Interviewer: Which residue stands out at this site on regenerating family member 3 alpha from Rhinopithecus?

Designer: A glutamine on a target helix, which offers both its side chain and its backbone for hydrogen bonds. To one side lies a largely hydrophobic helix, to the other a stretch of polar loops.

Interviewer: The target sequence is: MLPPMALPSISWMLLSCLMLLSQVQGEEPQEELPSARIRCPKGSKAYGSHCYALFLSPKSWMDADLACQKRPSGNLVSVLNGAEGSFVSSLVKSISNSYSYVWIGLHDPTQGTELNGDGWEWSSTDVINYFAWERNPSTISNPGHCAGLSRSTGFLKWKDYNCDARLPYVCKFTD

The starting design, a 76-residue minibinder, is: NYKFLAELYEDLYEIALDNYLEFRDYYYEVKREKAKGGGDDKKEIAELKEELKEMKAQYQFFFRQYEKYERLVAAQ

Predicted complex (target, then binder):
């Protein structure tokens, strides 16, 4: 299926071809190293099959997610269950008192157009089956359209927030 | 040789990232228009989402190639 924009579809095709050619002209690109345990870079911590890293240099939600995307399969952290939420909370507890929130990968790109909070999604595209809102943004008359971990809840609950605010953030990626 | 490849993959990464961001903006626009119009084809949204995932994988691949050759340059 072609993308809706003609210019991106031509560029997409050319880049796909270059990606395949890179594999041919490069060295042996096979990095099939079986490992029983995930190895995470210094400054990050392993949990399950992923690596998690806290970054203290504040960024807007969008810039934070782009920074996380530079890592393998990287995005701002998705929190898919309570155990993962507890782990992420423990990771961020050292953050300075000057920040009441830490960015996670939850945002509403429809900006409230989808009723009942149905527009909220993880930037990672993980399915939302776990909810930890401090207060459900669908009950707020003028909610922010991005979400962070709330210090007042021990960084266990989520708060809708202005996407342009500059906050520390957590990346989730693979090794 | 490695420095040239690093610069090439950095350029390819930037192009692929720009394409991804442009398509992502379109994808969000379609989602907003669907919400306003009262239910468009869910199949179309799912197809666009899958294409967006592929574009993300593409720009991440070029970035990893860039990092690889940057390390090889440093090792010389």
């Amino acid at each position: 299926m072609l993308p809706p924009m003609a210019l991106p579809s031509i560029s997409w095709m050319l880049l796909s071809c270059l990606m395949l050619l890179s594999q041919v002209q490069g060295e042996e690109p096979q990095e099939e190293l079986p490992s029983a345990r995930i190895r995470c870079p210094k400054g990050s911590k392993a949990y399950g099959s992923h690596c998690y890293a806290l970054f203290l240099s504040p960024k807007s939600w969008m810039d934070a997610d782009l920074a996380c995307q530079k890592r393998p399969s990287g995005n701002l952290v998705s929190v898919l269950n309570g155990a993962e939420g507890s782990f992420v909370s423990s990771l961020v507890k050292s953050i300075s008192n000057s920040y009441s929130y830490v960015w996670i990968g939850l945002h509403d790109p429809t900006q409230g157009t989808e009723l009942n909070g149905d527009g909220w999604e993880w930037s990672s595209t993980d399915v939302i089956n776990y909810f930890a809102w401090e207060r459900n943004p669908s009950t707020i008359s003028n909610p922010g359209h991005c979400a962070g971990l709330s210090r007042s809840t021990g960084f266990l609950k989520w708060k809708d927030y202005n996407c342009d605010a500059r906050l520390p953030y957590v990346c989730k990626f693979t090794d | 040789n490695y420095k040239f490849l690093a610069e090439l993959y950095e350029d390819l990464y930037e192009i692929a990232l720009d394409n991804y961001l442009e398509f992502r903006d379109y994808y969000y626009e379609v989602k907003r228009e669907k919400a306003k119009g009262g239910g468009d084809d869910k199949k179309e949204i799912a197809e666009l989402k899958e294409e967006l995932k592929e574009m993300k994988a593409q720009y991440q691949f070029f970035f990893r190639q860039y990092e690889k050759y940057e390390r090889l340059v440093a090792a010389q």

How much of this is measured?

Designer: None: the structures and binding effects may be believable, but all are computed.

Interviewer: Take Q60S, in the binder's second helix.

Designer: It ranks far better and becomes the baseline. Serine keeps the hydrogen bond to the backbone of that glutamine, target Q69. Binder Y20 gains a bond to Q69, although binder Y28 loses one to target H107. The shorter side chain may let the helices sit closer.

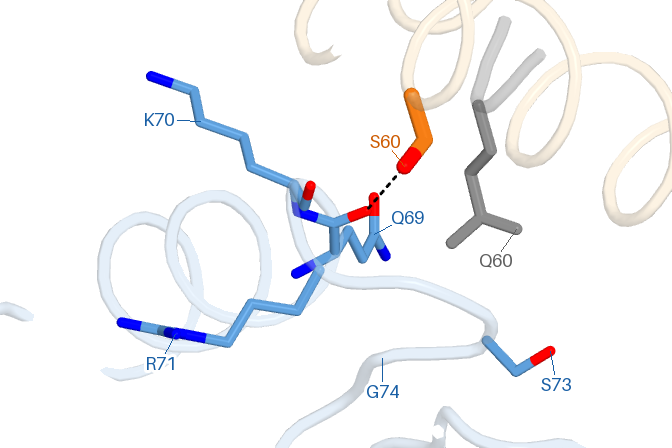
Q60S near target Q69, K70 and R71, with the old side chain gray, the new one orange and target residues blue. Here and below, any dashes link polar atoms that lie close in one sampled model; only those that persist from model to model count as bonds in the text.

Interviewer: What about R64L, a turn further along?

Designer: Predicted affinity decreases sharply. Arginine rests against target P72, whereas the leucine variant cannot be placed reliably. This loop edge may suit a long side chain with a polar tip.

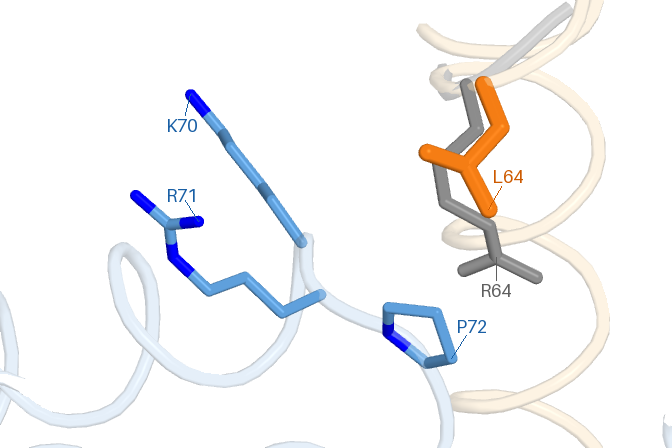
R64L beside target K70, R71 and P72.

Interviewer: And Y27T, in the first helix?

Designer: It is expected to hurt badly. Tyrosine hydrogen-bonds to target E121, and with threonine the binding arrangement becomes uncertain. Threonine also has a hydroxyl, but probably cannot reach that far.

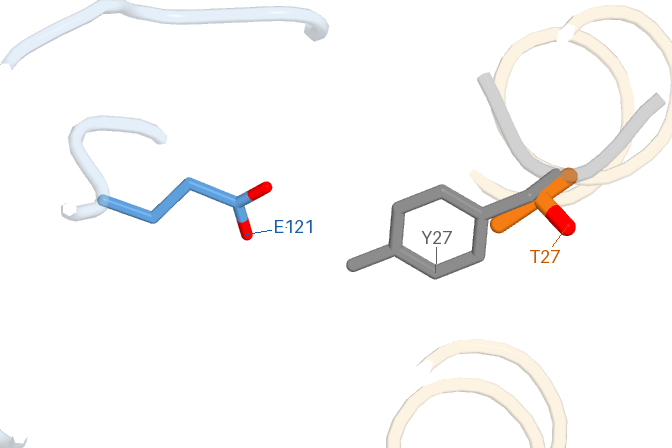
Y27T with target E121.

Interviewer: How does R24P fare in the same helix?

Designer: It ranks far worse. Arginine's packing against target M62 disappears, and binder Y59 shifts its hydrogen bond from target Q69 to the L66 backbone. Proline lacks the backbone NH a helix needs, so distortion is a likely contributor.

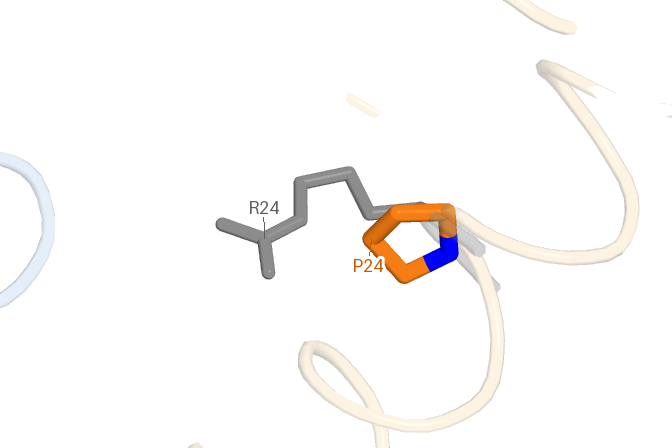
R24P, with no target residue near enough to draw.

Interviewer: What happens with R32E+K49F+S60D?

Designer: Predicted affinity decreases steeply, and no dependable complex emerges. In the baseline, R32 bonds to the target's P109 backbone, K49 lies against target T125, and S60 bonds to the Q69 backbone. Acidic side chains are poor partners for backbone carbonyls, but the blame cannot be divided among these edits.

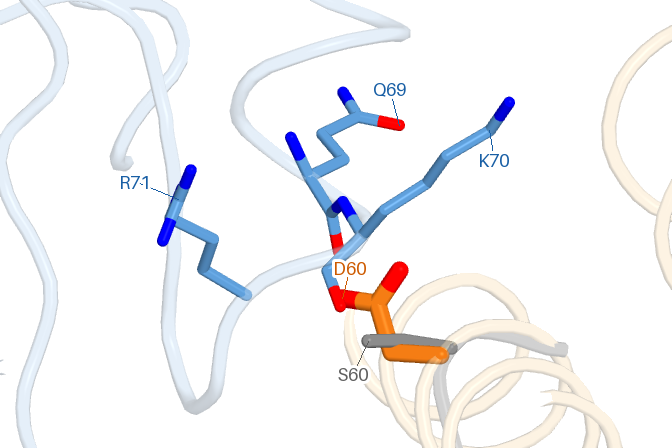
S60D near target Q69, K70 and R71.

Interviewer: Back in the first helix, what of Y13K?

Designer: That variant ranks worse. Tyrosine only grazes target K70, and lysine finds no lasting partner. Binder Y59 and S60 both lose their bonds to target Q69, so the ring may support the interface indirectly.

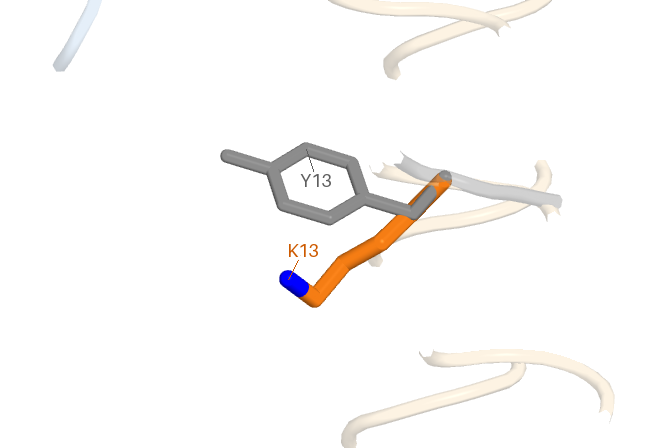
Y13K, with no target residue within drawing range.

Interviewer: Consider K56R+F63Y+R64Q, all in the second helix.

Designer: Together they are expected to hurt considerably. R56 keeps lysine's contacts with target Q69 and N75 but drops the bond to the G74 backbone. Y63 still meets target K70, while Q64 hardly reaches P72. Losing R64 is a suspect, given the leucine result, though it is not isolated here.

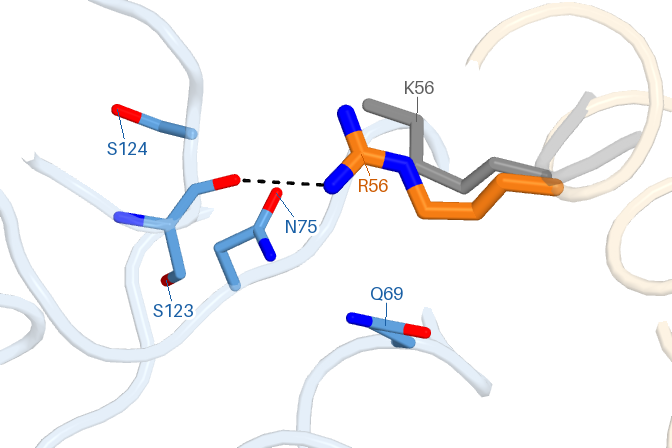
K56R among target Q69, N75, S123 and S124.

Interviewer: How about R32F+F63L+R64A?

Designer: Predicted affinity decreases. F32 lies against target T110 and Q111 but cannot make arginine's bond to the P109 backbone. L63 moves from target K70 to R71 and P72, and A64 loses touch with P72. Binder S60 also loses its backbone bond. Any of the edits could contribute.

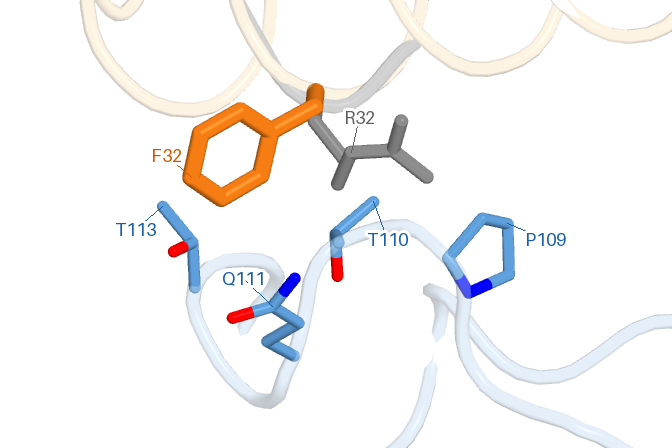
R32F beside target P109, T110, Q111 and T113.

Interviewer: What does A35K do, late in the first helix?

Designer: It ranks far worse. Alanine nestles against target T110, T113 and E114, while lysine leaves the placement unresolved. A nearby glutamate might seem to invite a positive charge, but there is probably too little room.

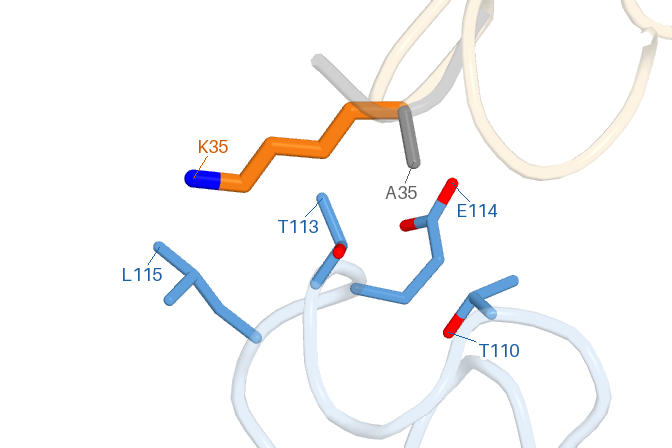
A35K against target T110, T113 and E114.

Interviewer: And Y28W+A35Q+F63L?

Designer: The combination is expected to hurt greatly. Baseline Y28 sits on target H107 and P109, A35 on the T110 loop, and F63 on K70; the variant has no trustworthy fit to compare. Enlarging both residues facing that loop could crowd it, although no single cause is established.

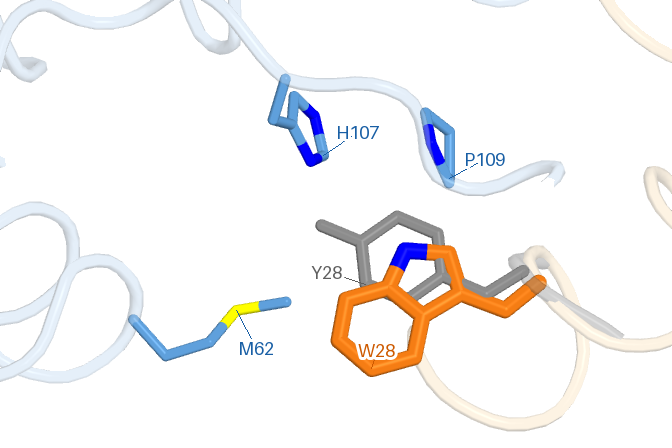
Y28W near target M62, H107 and P109.

Interviewer: What about F63Y alone?

Designer: It is expected to help, and joins the baseline. Either ring packs against target K70, so the contacts do not explain the gain. A hydroxyl may simply suit these polar surroundings. The result also points to K56R or R64Q as the trouble in the earlier combination.

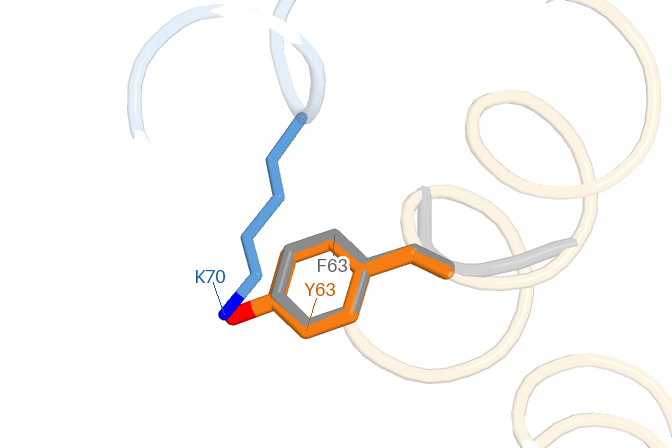
F63Y next to target K70.

Interviewer: How does K49F+Q58L+Y59A compare?

Designer: It ranks far worse. F49 still meets target T125, but L58 keeps L15 while losing W12, and A59 gives up tyrosine's bond to Q69. Removing a ring from the middle of the interface plausibly leaves a gap, though the edits are not separated.

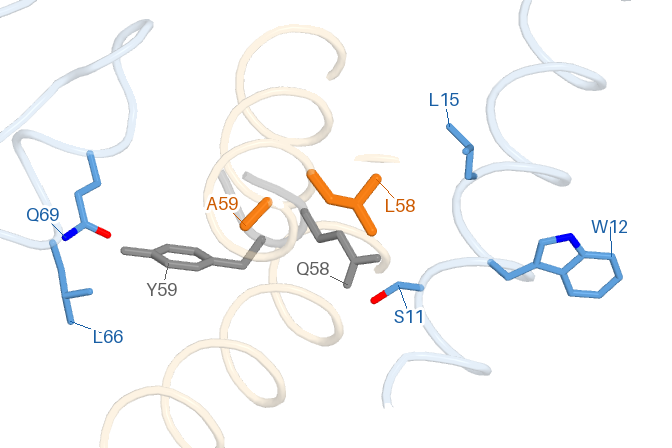
Q58L+Y59A with target W12, L15, L66 and Q69.

Interviewer: And K56R+Y59F+E67D?

Designer: Predicted affinity increases, and all three edits enter the baseline. R56 stays against target Q69 and bonds to the S123 backbone instead of G74 and N75. F59 trades a hydrogen bond for packing on target L66 and Q69. Position 67 has no persistent contact either way. Binder K49 also gains a salt bridge to target E121. Better packing and charge pairing may explain the gain, but the credit belongs to the set.

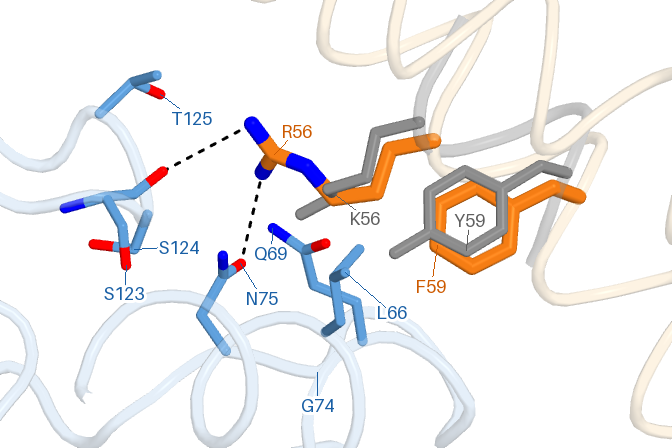
K56R+Y59F among target L66, Q69, N75 and S123.

Interviewer: What comes of R24F?

Designer: It is expected to hurt substantially. Phenylalanine packs on target M62, which arginine only brushes in this baseline. However, binder Y28 loses M62, and target E121 switches its hydrogen bond from binder Y27 to Y28. The ring seems to gain its contact by displacing its neighbors.

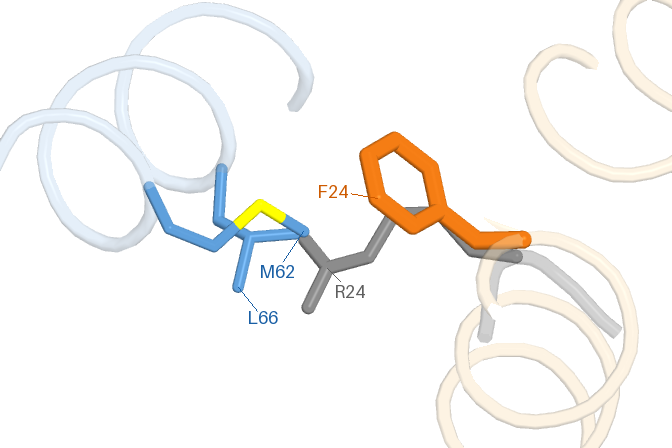
R24F beside target M62 and L66.

Interviewer: Does F59L change anything?

Designer: Yes, predicted affinity decreases a great deal. Leucine loses target L66 and scarcely meets Q69, while binder Q58 and S60 lose their bonds to target S16 and the Q69 backbone. Hydrophobicity alone seems insufficient; the breadth of a ring probably matters.

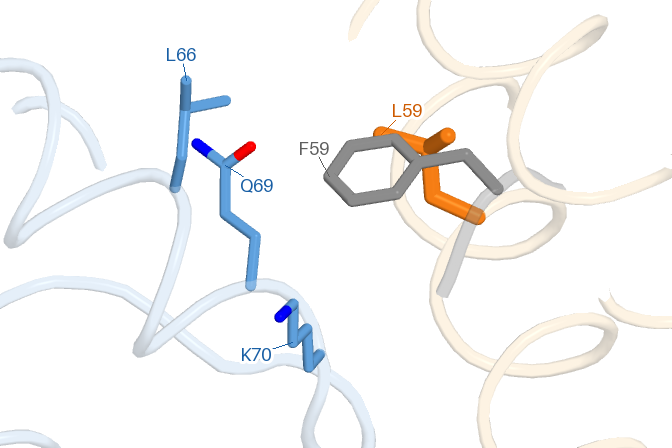
F59L near target L66, Q69 and K70.

Interviewer: What about the charge reversal E29K, in the first helix?

Designer: It ranks about the same, so the baseline stands. Glutamate just skims target L2, and lysine makes no sustained contact. Binder N19 loses its bond to target S11 without evident cost. Position 29 looks peripheral.

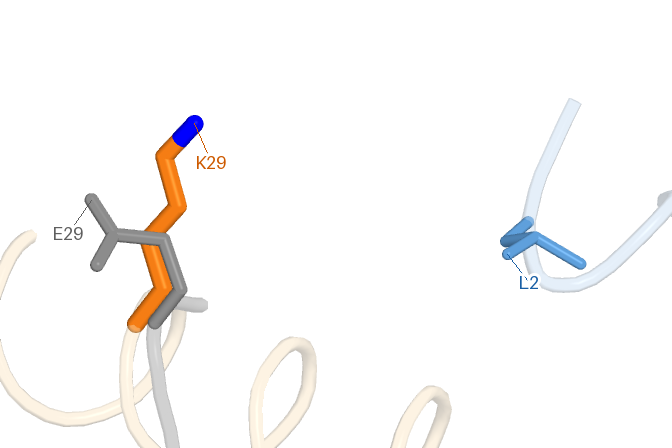
E29K with target L2.

Interviewer: And next door, Y28L?

Designer: That ranks far worse. Tyrosine spans target M62, H107 and P109, all of which leucine meets only faintly. Binder Y27, K31 and K49 lose packing too, suggesting that the ring steadies this whole region.

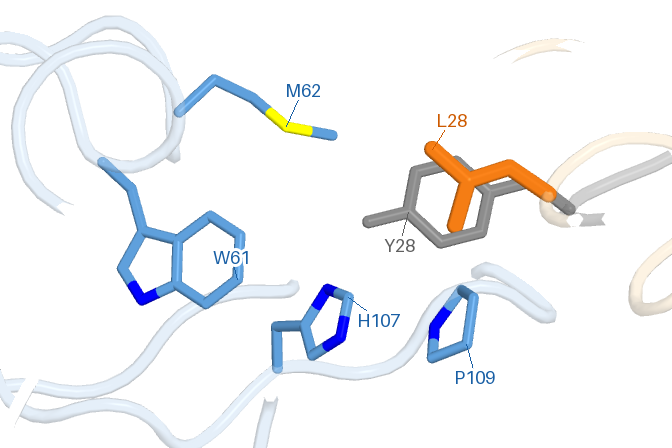
Y28L among target M62, H107 and P109.

Interviewer: What happens if S60Q restores the glutamine?

Designer: Predicted affinity decreases sharply. In this baseline, serine bonds to the backbone of target Q69, K70 and R71, whereas glutamine retains only Q69. The salt bridge from binder K49 to target E121 also goes. Together with Q60S, this suggests that a small polar group fits best here.

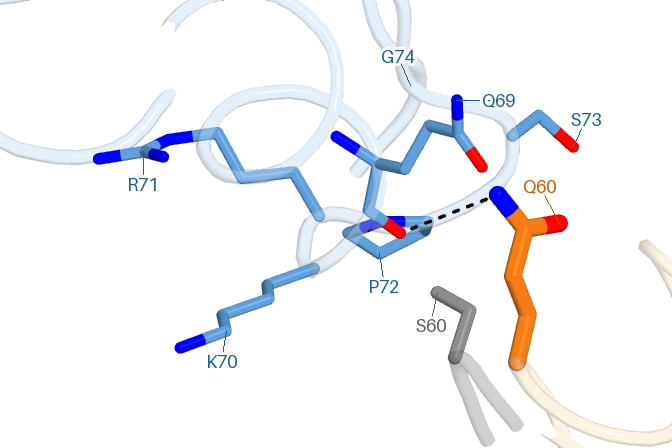
S60Q beside target Q69, K70 and R71.

Interviewer: Which design ranks best overall?

Designer: The one carrying K56R+Y59F+S60 in place of the original K56, Y59 and Q60, together with F63Y+E67D. It ranks far better than the start, with a confidently predicted interface.

Its sequence is: NYKFLAELYEDLYEIALDNYLEFRDYYYEVKREKAKGGGDDKKEIAELKEELKEMRAQFSFFYRQYDKYERLVAAQ

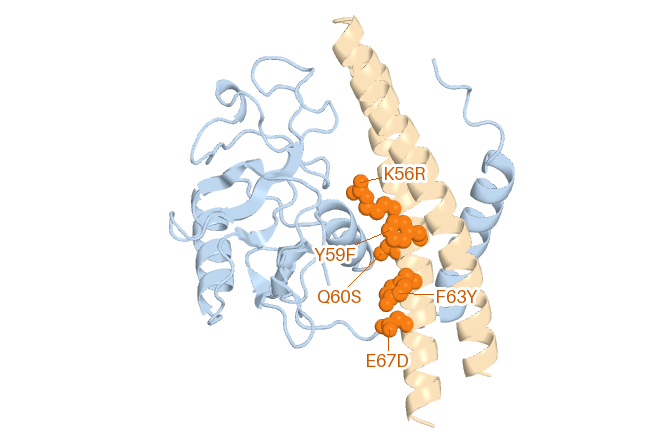
The final complex, with the target pale blue, the binder pale orange and side chains that differ from the start as orange spheres.

Interviewer: So what does this target want from a binder?

Designer: Around target Q69, the predictions favor a small serine at binder position 60 for backbone hydrogen bonds, an aromatic ring at 59 against L66, tyrosine at 63 against K70, and arginine at 64 against P72. R56 fits too, though its individual contribution is unknown.

Along the target's loops, they favor binder Y27 reaching E121, Y28 covering H107 and P109, and a small alanine at 35. Binder K31 and K49 pair with E121, and R32 bonds to the P109 backbone. The target's hydrophobic helix, from W12 to M19, is covered by binder L12, I15, M55, F61 and F62, none of which these variants test.

The predictions argue against longer side chains at 35 or 60, against replacing the rings at 13, 27, 28 or 59 with nonaromatic residues, against proline or phenylalanine at 24, and against giving up R64.